Designing a nanobody against a Streptomyces thioredoxin

This site on a Streptomyces thioredoxin posed a mixed chemical problem. Its helices and loops set small and hydrophobic residues beside charged ones, so a binder had to cover nonpolar surface without burying charges unpaired. Every effect on binding described here, like every structure, was computed rather than measured.

Target sequence: MALLTVTDVSFDTEVLHASGPVALLFWAEWAGAAKLVRAHLETVSDEYADRLTPAVLDIDQNPGTLPRYEETAIPVLMFFRDGAVAGKRVGAQSEGQIREFLDSLL

Starting nanobody: QVQLVESGGGLVQAGGSLRLSCAASRSTSSVEYVGWYRQAPGKQRELVADIIPGKPPDYADSVKGRFTIARDNAKNTAYLQMNSLKPEDTAVYYCNAILLSETLEELWGQGTQVTVSS

Predicted structure:
């Protein structure tokens, strides 16, 4: 399924003030590992469509959000619930690792 | 330790063709991602083409219709066929792969020079 596109401008509204959990991937076109995680998130997200919002933020176009969480490398997949980070995964993740991560937090 | 080895670079006249190859030294890992990147002097490294199993290949706009990425899974090799080469294609070309065994392992090749003369 299509992932929600989040920007620096929309982050507070679409992620921090969302009514349900958000799984947000920080990515960029120049990072193969981030592109792979994006593809894996797209594949697994249909299984979670009624329980969370899968989303992406391109750090080249939106450089202001990831530094708020003291991360300097991508990919980073963060799980937001009630305006706070409930968990994160740094680096390349398989489909199974993404499922494990999401299941552990839902 | 797994290594990626690029080959096929060189000097070619504008309008010519080259075929780059990228081979992994270990044949038992699942290839989850292959991408070709390039970097010209004084410029940032940019994506040229990549392929993820189950999805169609993706290409930079500047190379669509001229370049083709392909995989030979039996040989653990990826190819970049570059046709209708232009002087602006001159760069060092790098292979990037992500392999899965028990964990994901990201690898970069050392690069191969492509020079297109006008």
């Amino acid at each position: 399924m299509a992932l929600l596109t989040v920007t620096d401008v929309s982050f507070d509204t679409e992620v921090l003030h969302a009514s349900g959990p958000v799984a947000l991937l920080f990515w960029a076109e120049w990072a193969g590992a981030a592109k792979l995680v994006r593809a894996h998130l797209e594949t697994v997200s249909d299984e979670y469509a009624d329980r969370l919002t899968p989303a992406v933020l391109d750090i080249d176009q939106n450089p202001g959000t990831l530094p708020r969480y003291e991360e300097t490398a991508i990919p980073v997949l963060m799980f937001f619930r009630d305006g706070a980070v409930a968990g994160k995964r740094v680096g390349a993740q398989s489909e199974g690792q993404i499922r494990e991560f999401l299941d552990s937090l839902l | 330790q797994v290594q990626l080895v690029e080959s096929g670079g060189g000097l070619v006249q504008a309008g010519g063709s080259l075929r780059l190859s990228c081979a992994a030294s270990r044949s038992t890992s699942s290839v989850e991602y292959v991408g070709w990147y390039r970097q010209a002097p004084g410029k940032q490294r940019e994506l040229v083409a990549d392929i993820i199993p189950g999805k169609p290949p993706d290409y930079a706009d500047s190379v669509k219709g001229r370049f083709t990425i392909a995989r030979d899974n039996a040989k653990n090799t990826a190819y970049l066929q570059m046709n209708s080469l232009k002087p602006e294609d001159t760069a060092v070309y790098y292979c990037n792969a992500i392999l899965l065994s028990e964990t994901l392992e990201e690898l970069w090749g050392q690069g191969t020079q492509v020079t297109v003369s006008s």

Numbering is sequential along each chain and follows no antibody scheme. All substitutions were in the nanobody, each made on the current lead, initially the starting design.

Variant 1. Glu32 to Phe in CDR1, Asp50 to Tyr in CDR2 and Leu104 to Trp in CDR3 scored far below the start. The original residues had, respectively, touched target Leu36, paired with target Lys35 and lain along target Ala92, Gln93 and Ser94. No reliable pose emerged, perhaps because of the added bulk or the lost salt bridge.

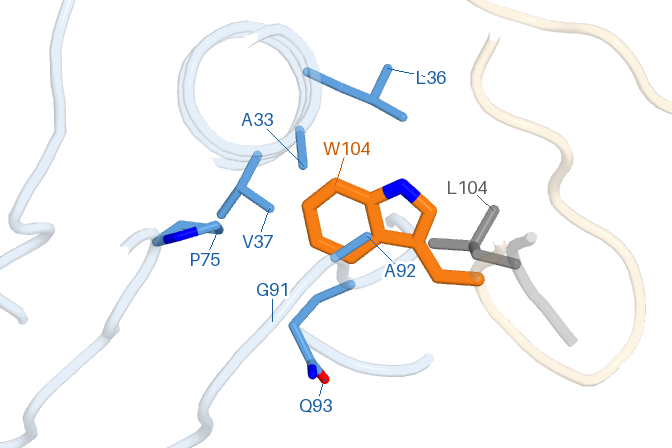
Leu104 to Trp is overlaid on the earlier pose near target Ala92 and Gln93, with the old side chain gray, the new one orange and target residues blue. Each close-up shows one of several predicted models, with close polar atoms joined by dashes; the description keeps to bonds found in a majority of the models.

Variant 2. Tyr33 to Asn in CDR1 with Ile52 to Val in CDR2 also scored far below the start. Tyr33 had covered target Gly32, and Ile52 had rested against target Lys35, Leu36 and Ala39. The smaller replacements probably offered too little nonpolar surface, although the complex was too uncertain to inspect.

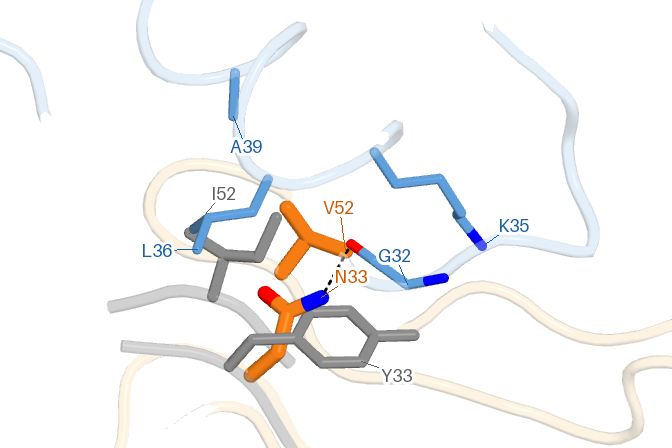
Ile52 to Val and Tyr33 to Asn are shown with target Gly32, Lys35, Leu36 and Ala39.

Variant 3. Lys55 to Arg in CDR2 and Ser101 to Gly in CDR3 scored above the start, making this the current lead. Arginine kept lysine's contact with target Ala39 and salt bridge to target Glu42, and added a hydrogen bond to the Ala39 backbone. Position 101 made no lasting contact either way, so arginine's extra hydrogen-bond donors seemed the likelier explanation.

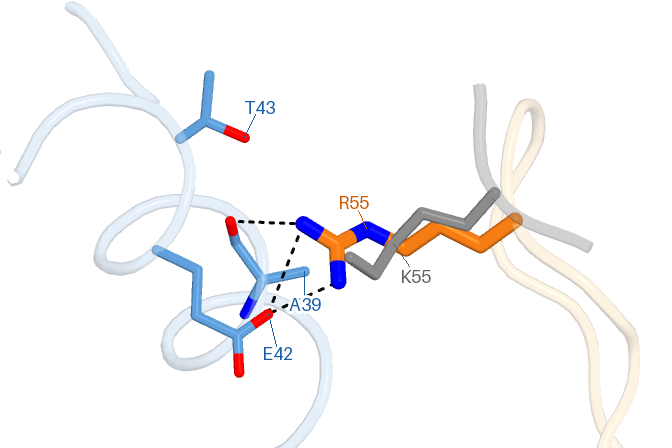
Lys55 to Arg is shown with target Ala39, Glu42 and Thr43.

Variant 4. With Glu32 to Trp and, in CDR3, Glu106 to Gln, the design scored below the current lead. Tryptophan lost glutamate's contact with target Leu36 and found no steady replacement, a plausible cause. Position 106 only grazed target Ala33 before and after.

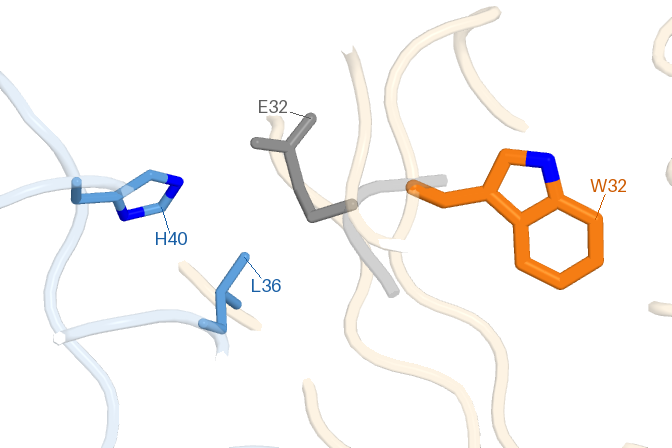
Glu32 to Trp appears beside target Leu36 and His40.

Variant 5. Thr28 to Ile in CDR1, Glu32 to Trp, Arg55 to Tyr and Leu100 to Ala in CDR3 together scored far below the lead. This time tryptophan reached target Leu36, His40 and Ser94, while positions 28 and 100 stayed off the interface. Tyr55 kept the contacts with target Ala39, but its neutral hydrogen bond to target Glu42 may have been a poor exchange for a salt bridge.

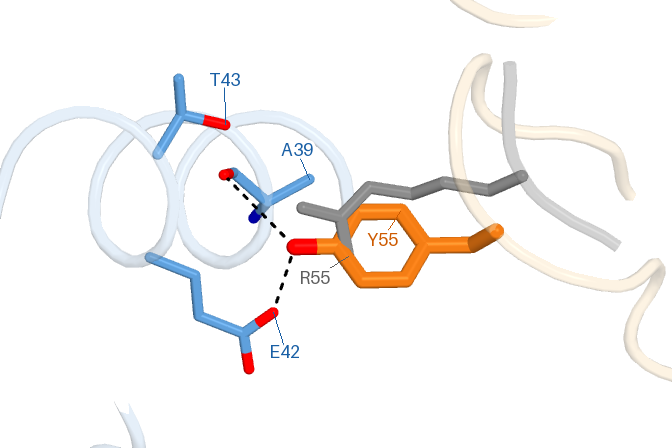
Arg55 to Tyr is shown with target Ala39, Glu42 and Thr43.

Variant 6. Pairing Thr28 to Val with Ile98 to Leu in CDR3 gave a score below the lead. Position 28 remained out of contact, and leucine met target Ala33 and Leu36 as isoleucine had. The contacts did not explain the drop.

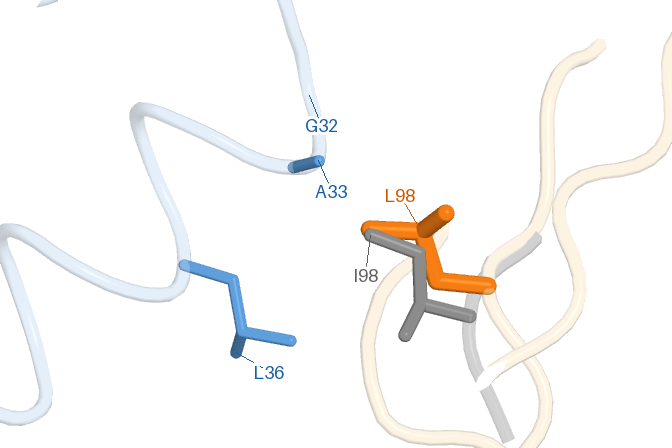
Ile98 to Leu appears with target Gly32, Ala33 and Leu36.

Variant 7. Thr28 to Ile, Ser29 to Arg in CDR1, Asp58 to Glu in CDR2 and Leu104 to Pro scored below the lead. Neither CDR1 residue engaged the target. Glu58 kept the salt bridge to target Lys35 but lay near the like charge of target Glu29, and proline held target Ala92 while losing Gln93 and Ser94. Either cost may have outweighed new packing elsewhere on target Gly32 and Leu36.

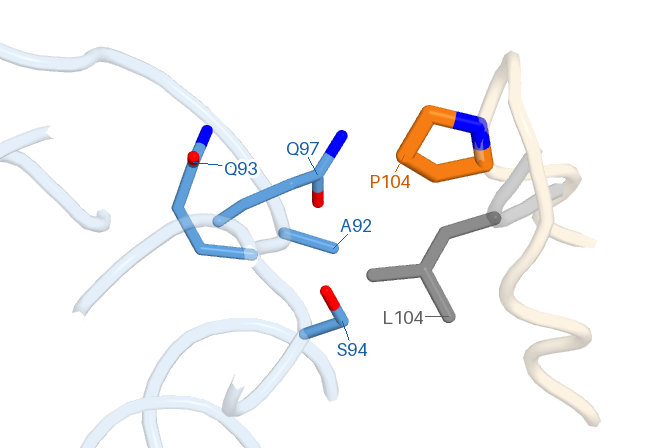
Leu104 to Pro is shown with target Ala92, Gln93 and Ser94.

Variant 8. Combining Glu32 to Asp, Tyr33 to Leu, Asn96 to Phe in CDR3 and Ile98 to Phe put the score far below the lead. Asp32 added a hydrogen bond to target His40, Phe98 kept isoleucine's partners, and position 96 stayed out of contact. Leu33 met target Leu36 instead of Gly32, so losing the ring over that glycine was one possible cause.

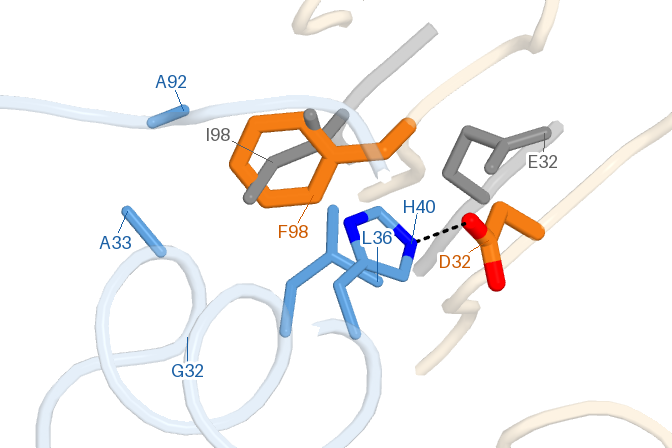
Ile98 to Phe and Glu32 to Asp appear with target Ala33, Leu36 and His40.

Variant 9. Arg55 to Lys, with Leu99 to Ile and Glu105 to Thr in CDR3, scored below the lead. Neither CDR3 position contacted the target steadily. Lysine retained the salt bridge to target Glu42 but lost the bond to the target Ala39 backbone, again suggesting that arginine supplied more than charge.

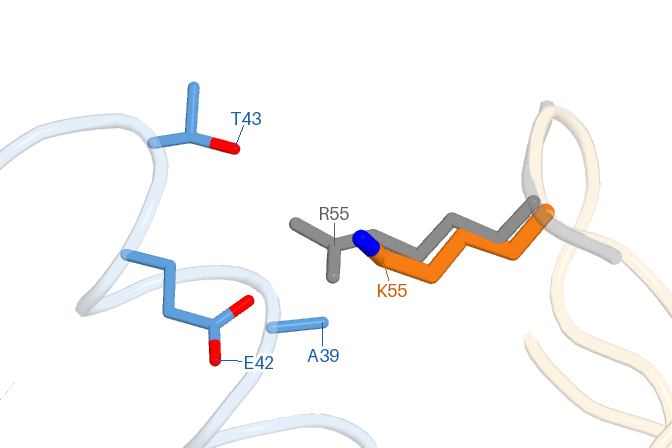
Arg55 to Lys is shown with target Ala39 and Glu42.

Variant 10. A design carrying Tyr33 to Gln, Arg55 to Gln, Asp58 to Gln and Asn96 to Met scored far below the lead. It could not be placed confidently on the target. The ring over target Gly32 and charged partners for target Glu42 and Lys35 had gone at once, leaving their separate costs unknown.

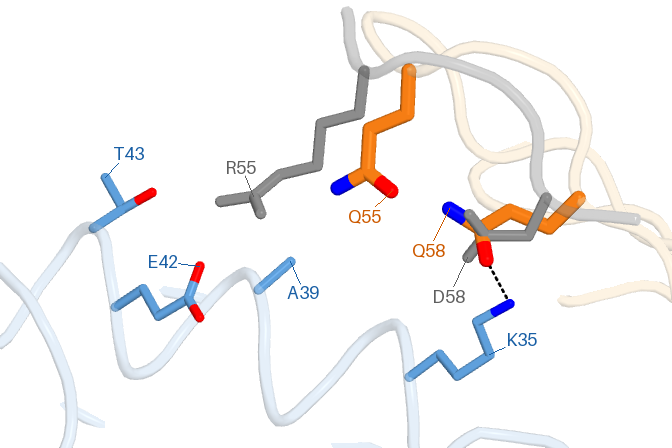
Arg55 to Gln and Asp58 to Gln appear with target Lys35, Ala39 and Glu42.

Variant 11. Ile98 to Tyr, Leu100 to Gly and Gly101 to Ser scored above the lead, and all three were carried forward. Tyrosine kept target Ala33 and Leu36 and extended to Ala92. Gly100 made no steady contact, and Ser101 brushed target Ser94. Elsewhere, binder Tyr33 gained target Leu36, framework Leu47 met target Trp30, and binder Glu102 formed a backbone hydrogen bond with target Ser94, suggesting that the interface had settled more broadly.

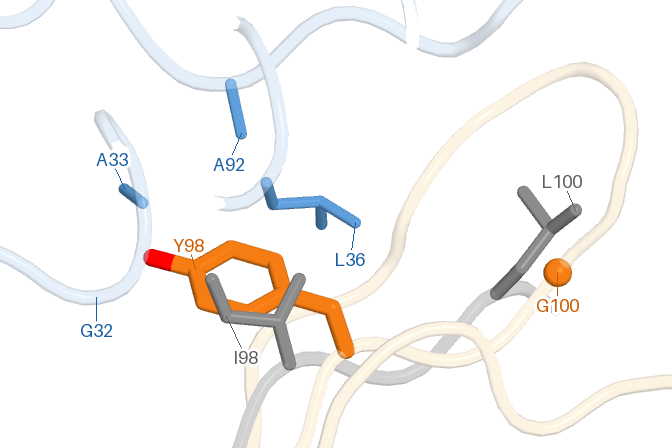
Ile98 to Tyr and Leu100 to Gly are shown with target Ala33, Leu36 and Ala92.

Variant 12. Asp50 to Tyr, Arg55 to Leu and, in CDR3, Thr103 to Ile scored far below the new lead. Tyr50 leaned on target Lys35, which lost its salt bridges to binder positions 50 and 58. Leu55 gave up arginine's polar bonds to target Ala39, Glu42 and Thr43, and Ile103 merely skimmed target Gln97. Packing apparently could not replace the charge pairs.

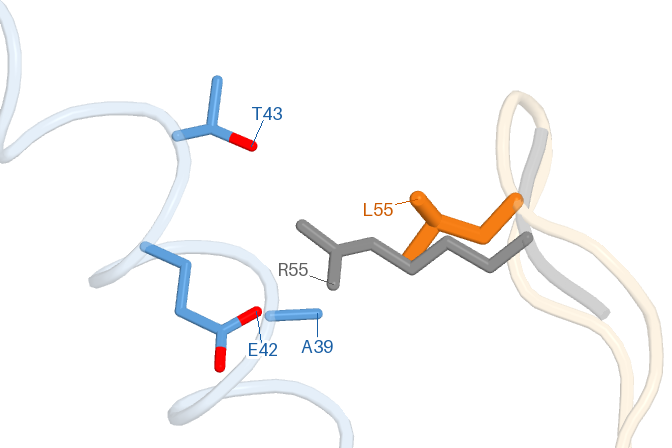
Arg55 to Leu appears with target Ala39, Glu42 and Thr43.

Variant 13. After Ile52 to Tyr and Asp58 to His, the score fell far below the lead. Position 52 traded target Leu36 for Lys35, while His58 abandoned the Lys35 salt bridge and hydrogen-bonded to target Glu29. Binder Arg55 also lost its bond to the target Ala39 backbone, possibly displaced by the bulkier Tyr52.

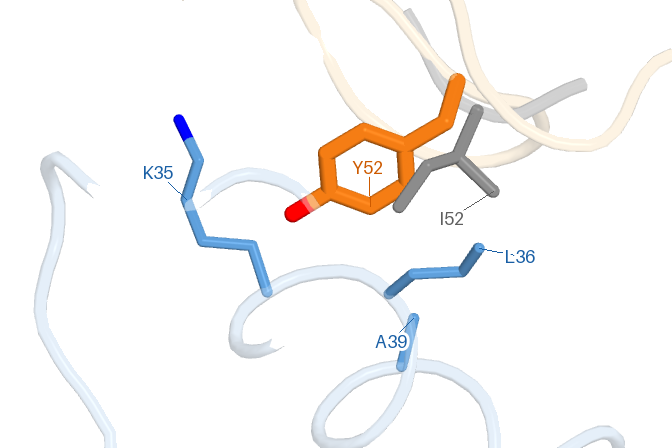
Ile52 to Tyr is shown with target Lys35, Leu36 and Ala39.

Variant 14. Tyr98 to Leu, Ser101 to Gly and Glu102 to Asp, all in CDR3, scored far below the lead. Leucine fell short of target Ala92, and the backbone bond from position 102 moved from target Ser94 to Gln97. Binder Glu32, Tyr33 and Leu47 lost target His40, Leu36 and Trp30 respectively, as though this loop helped seat the rest of the nanobody.

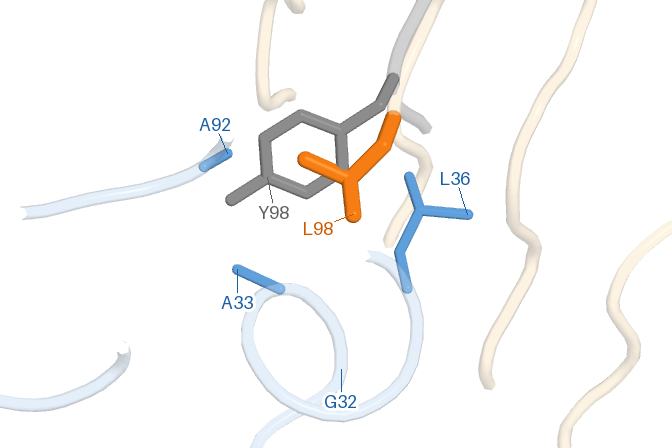
Tyr98 to Leu appears with target Ala33, Leu36 and Ala92.

Variant 15. Asp50 to Arg, Ile52 to Pro, Ser101 to Pro and Glu102 to Leu produced a score far below the lead. The nanobody docked differently: Arg50 paired with target Asp60, Pro52 met target Trp30, Pro101 grazed target Ala33 and Leu102 lay on target Ala92. Reversing the charge facing target Lys35 and constraining two loops with proline could each have disfavored the earlier pose.

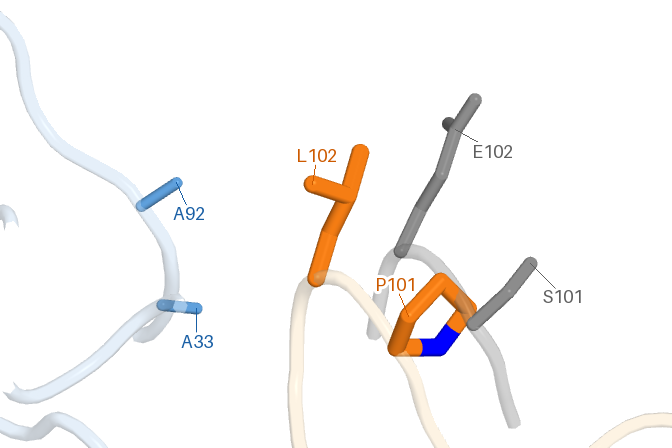
Glu102 to Leu and Ser101 to Pro are shown near target Ala33 and Ala92, with the old binder overlaid on the variant's pose.

Variant 16. Tyr33 to Ile with Leu104 to Asn scored far below the lead. No dependable pose was found. The likely costs were the ring over target Gly32 and Leu36 and the nonpolar side chain along target Ala92, Gln93 and Ser94.

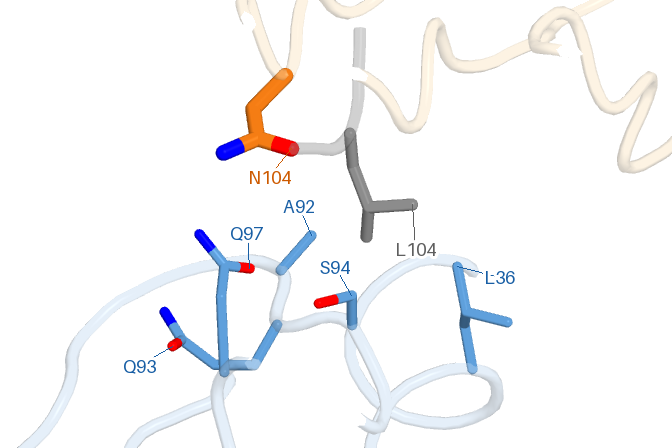
Leu104 to Asn is overlaid on the earlier pose beside target Ala92, Gln93 and Ser94.

Variant 17. Thr28 to Ile, Tyr33 to Phe and Val34 to Ile in CDR1, with Glu102 to Tyr, scored above the lead and replaced it. Phe33 kept target Gly32 and Leu36, suggesting that the hydroxyl was dispensable, while positions 28 and 34 made no steady contact. Tyr102 retained the backbone bond to target Ser94, lay against target Gly96 and Gln97, and hydrogen-bonded to target Glu100. That added reach plausibly helped, though it was never tested alone.

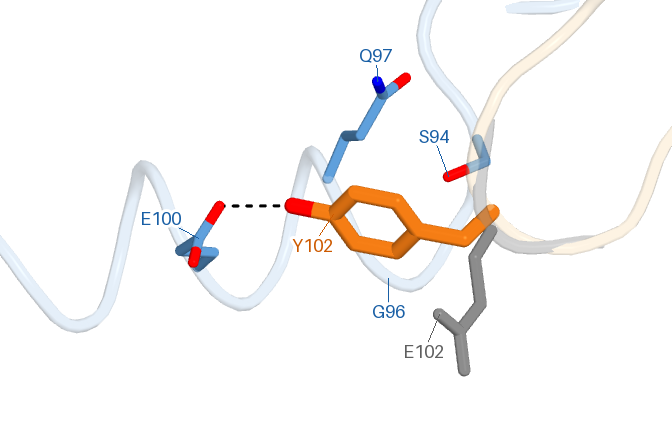
Glu102 to Tyr appears with target Ser94, Gly96, Gln97 and Glu100.

Variant 17 was the best design overall, scoring far above the start with a confidently predicted interface. Its net substitutions were Thr28 to Ile, Tyr33 to Phe, Val34 to Ile, Lys55 to Arg, Ile98 to Tyr, Leu100 to Gly and Glu102 to Tyr.

Final nanobody: QVQLVESGGGLVQAGGSLRLSCAASRSISSVEFIGWYRQAPGKQRELVADIIPGRPPDYADSVKGRFTIARDNAKNTAYLQMNSLKPEDTAVYYCNAYLGSYTLEELWGQGTQVTVSS

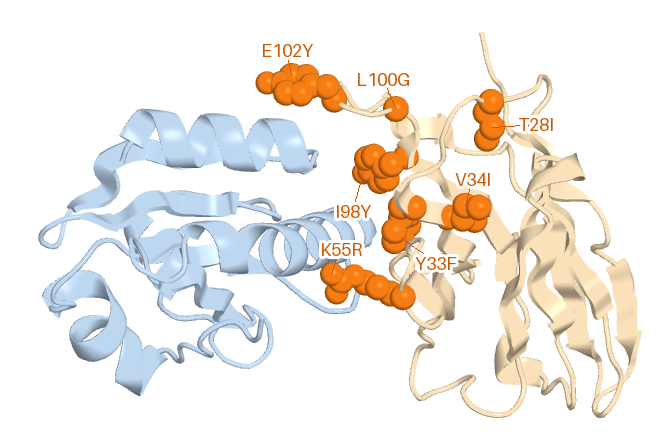
The final complex is shown with the target pale blue, the binder pale orange and side chains that differ from the start as orange spheres.

The predictions favored a nonpolar center around target Gly32, Ala33 and Leu36, covered by an aromatic ring at binder position 33, isoleucine at 52 and tyrosine at 98. Around it they favored matched polar partners: binder Asp50 and Asp58 for target Lys35, Arg55 for target Glu42 and the Ala39 backbone, and Glu32 for target His40. Binder Leu104 and Tyr102 covered the target stretch from Ala92 to Glu100, while framework Tyr37 bonded to the target Gly32 backbone and Leu47 met target Trp30.

The predictions disfavored designs that removed the ring at binder position 33, neutralized or reversed the charges at 50, 55 or 58, put leucine at 98, or replaced Glu32, Ile52 or Leu104. Because substitutions always came in groups, each of these preferences remained an inference.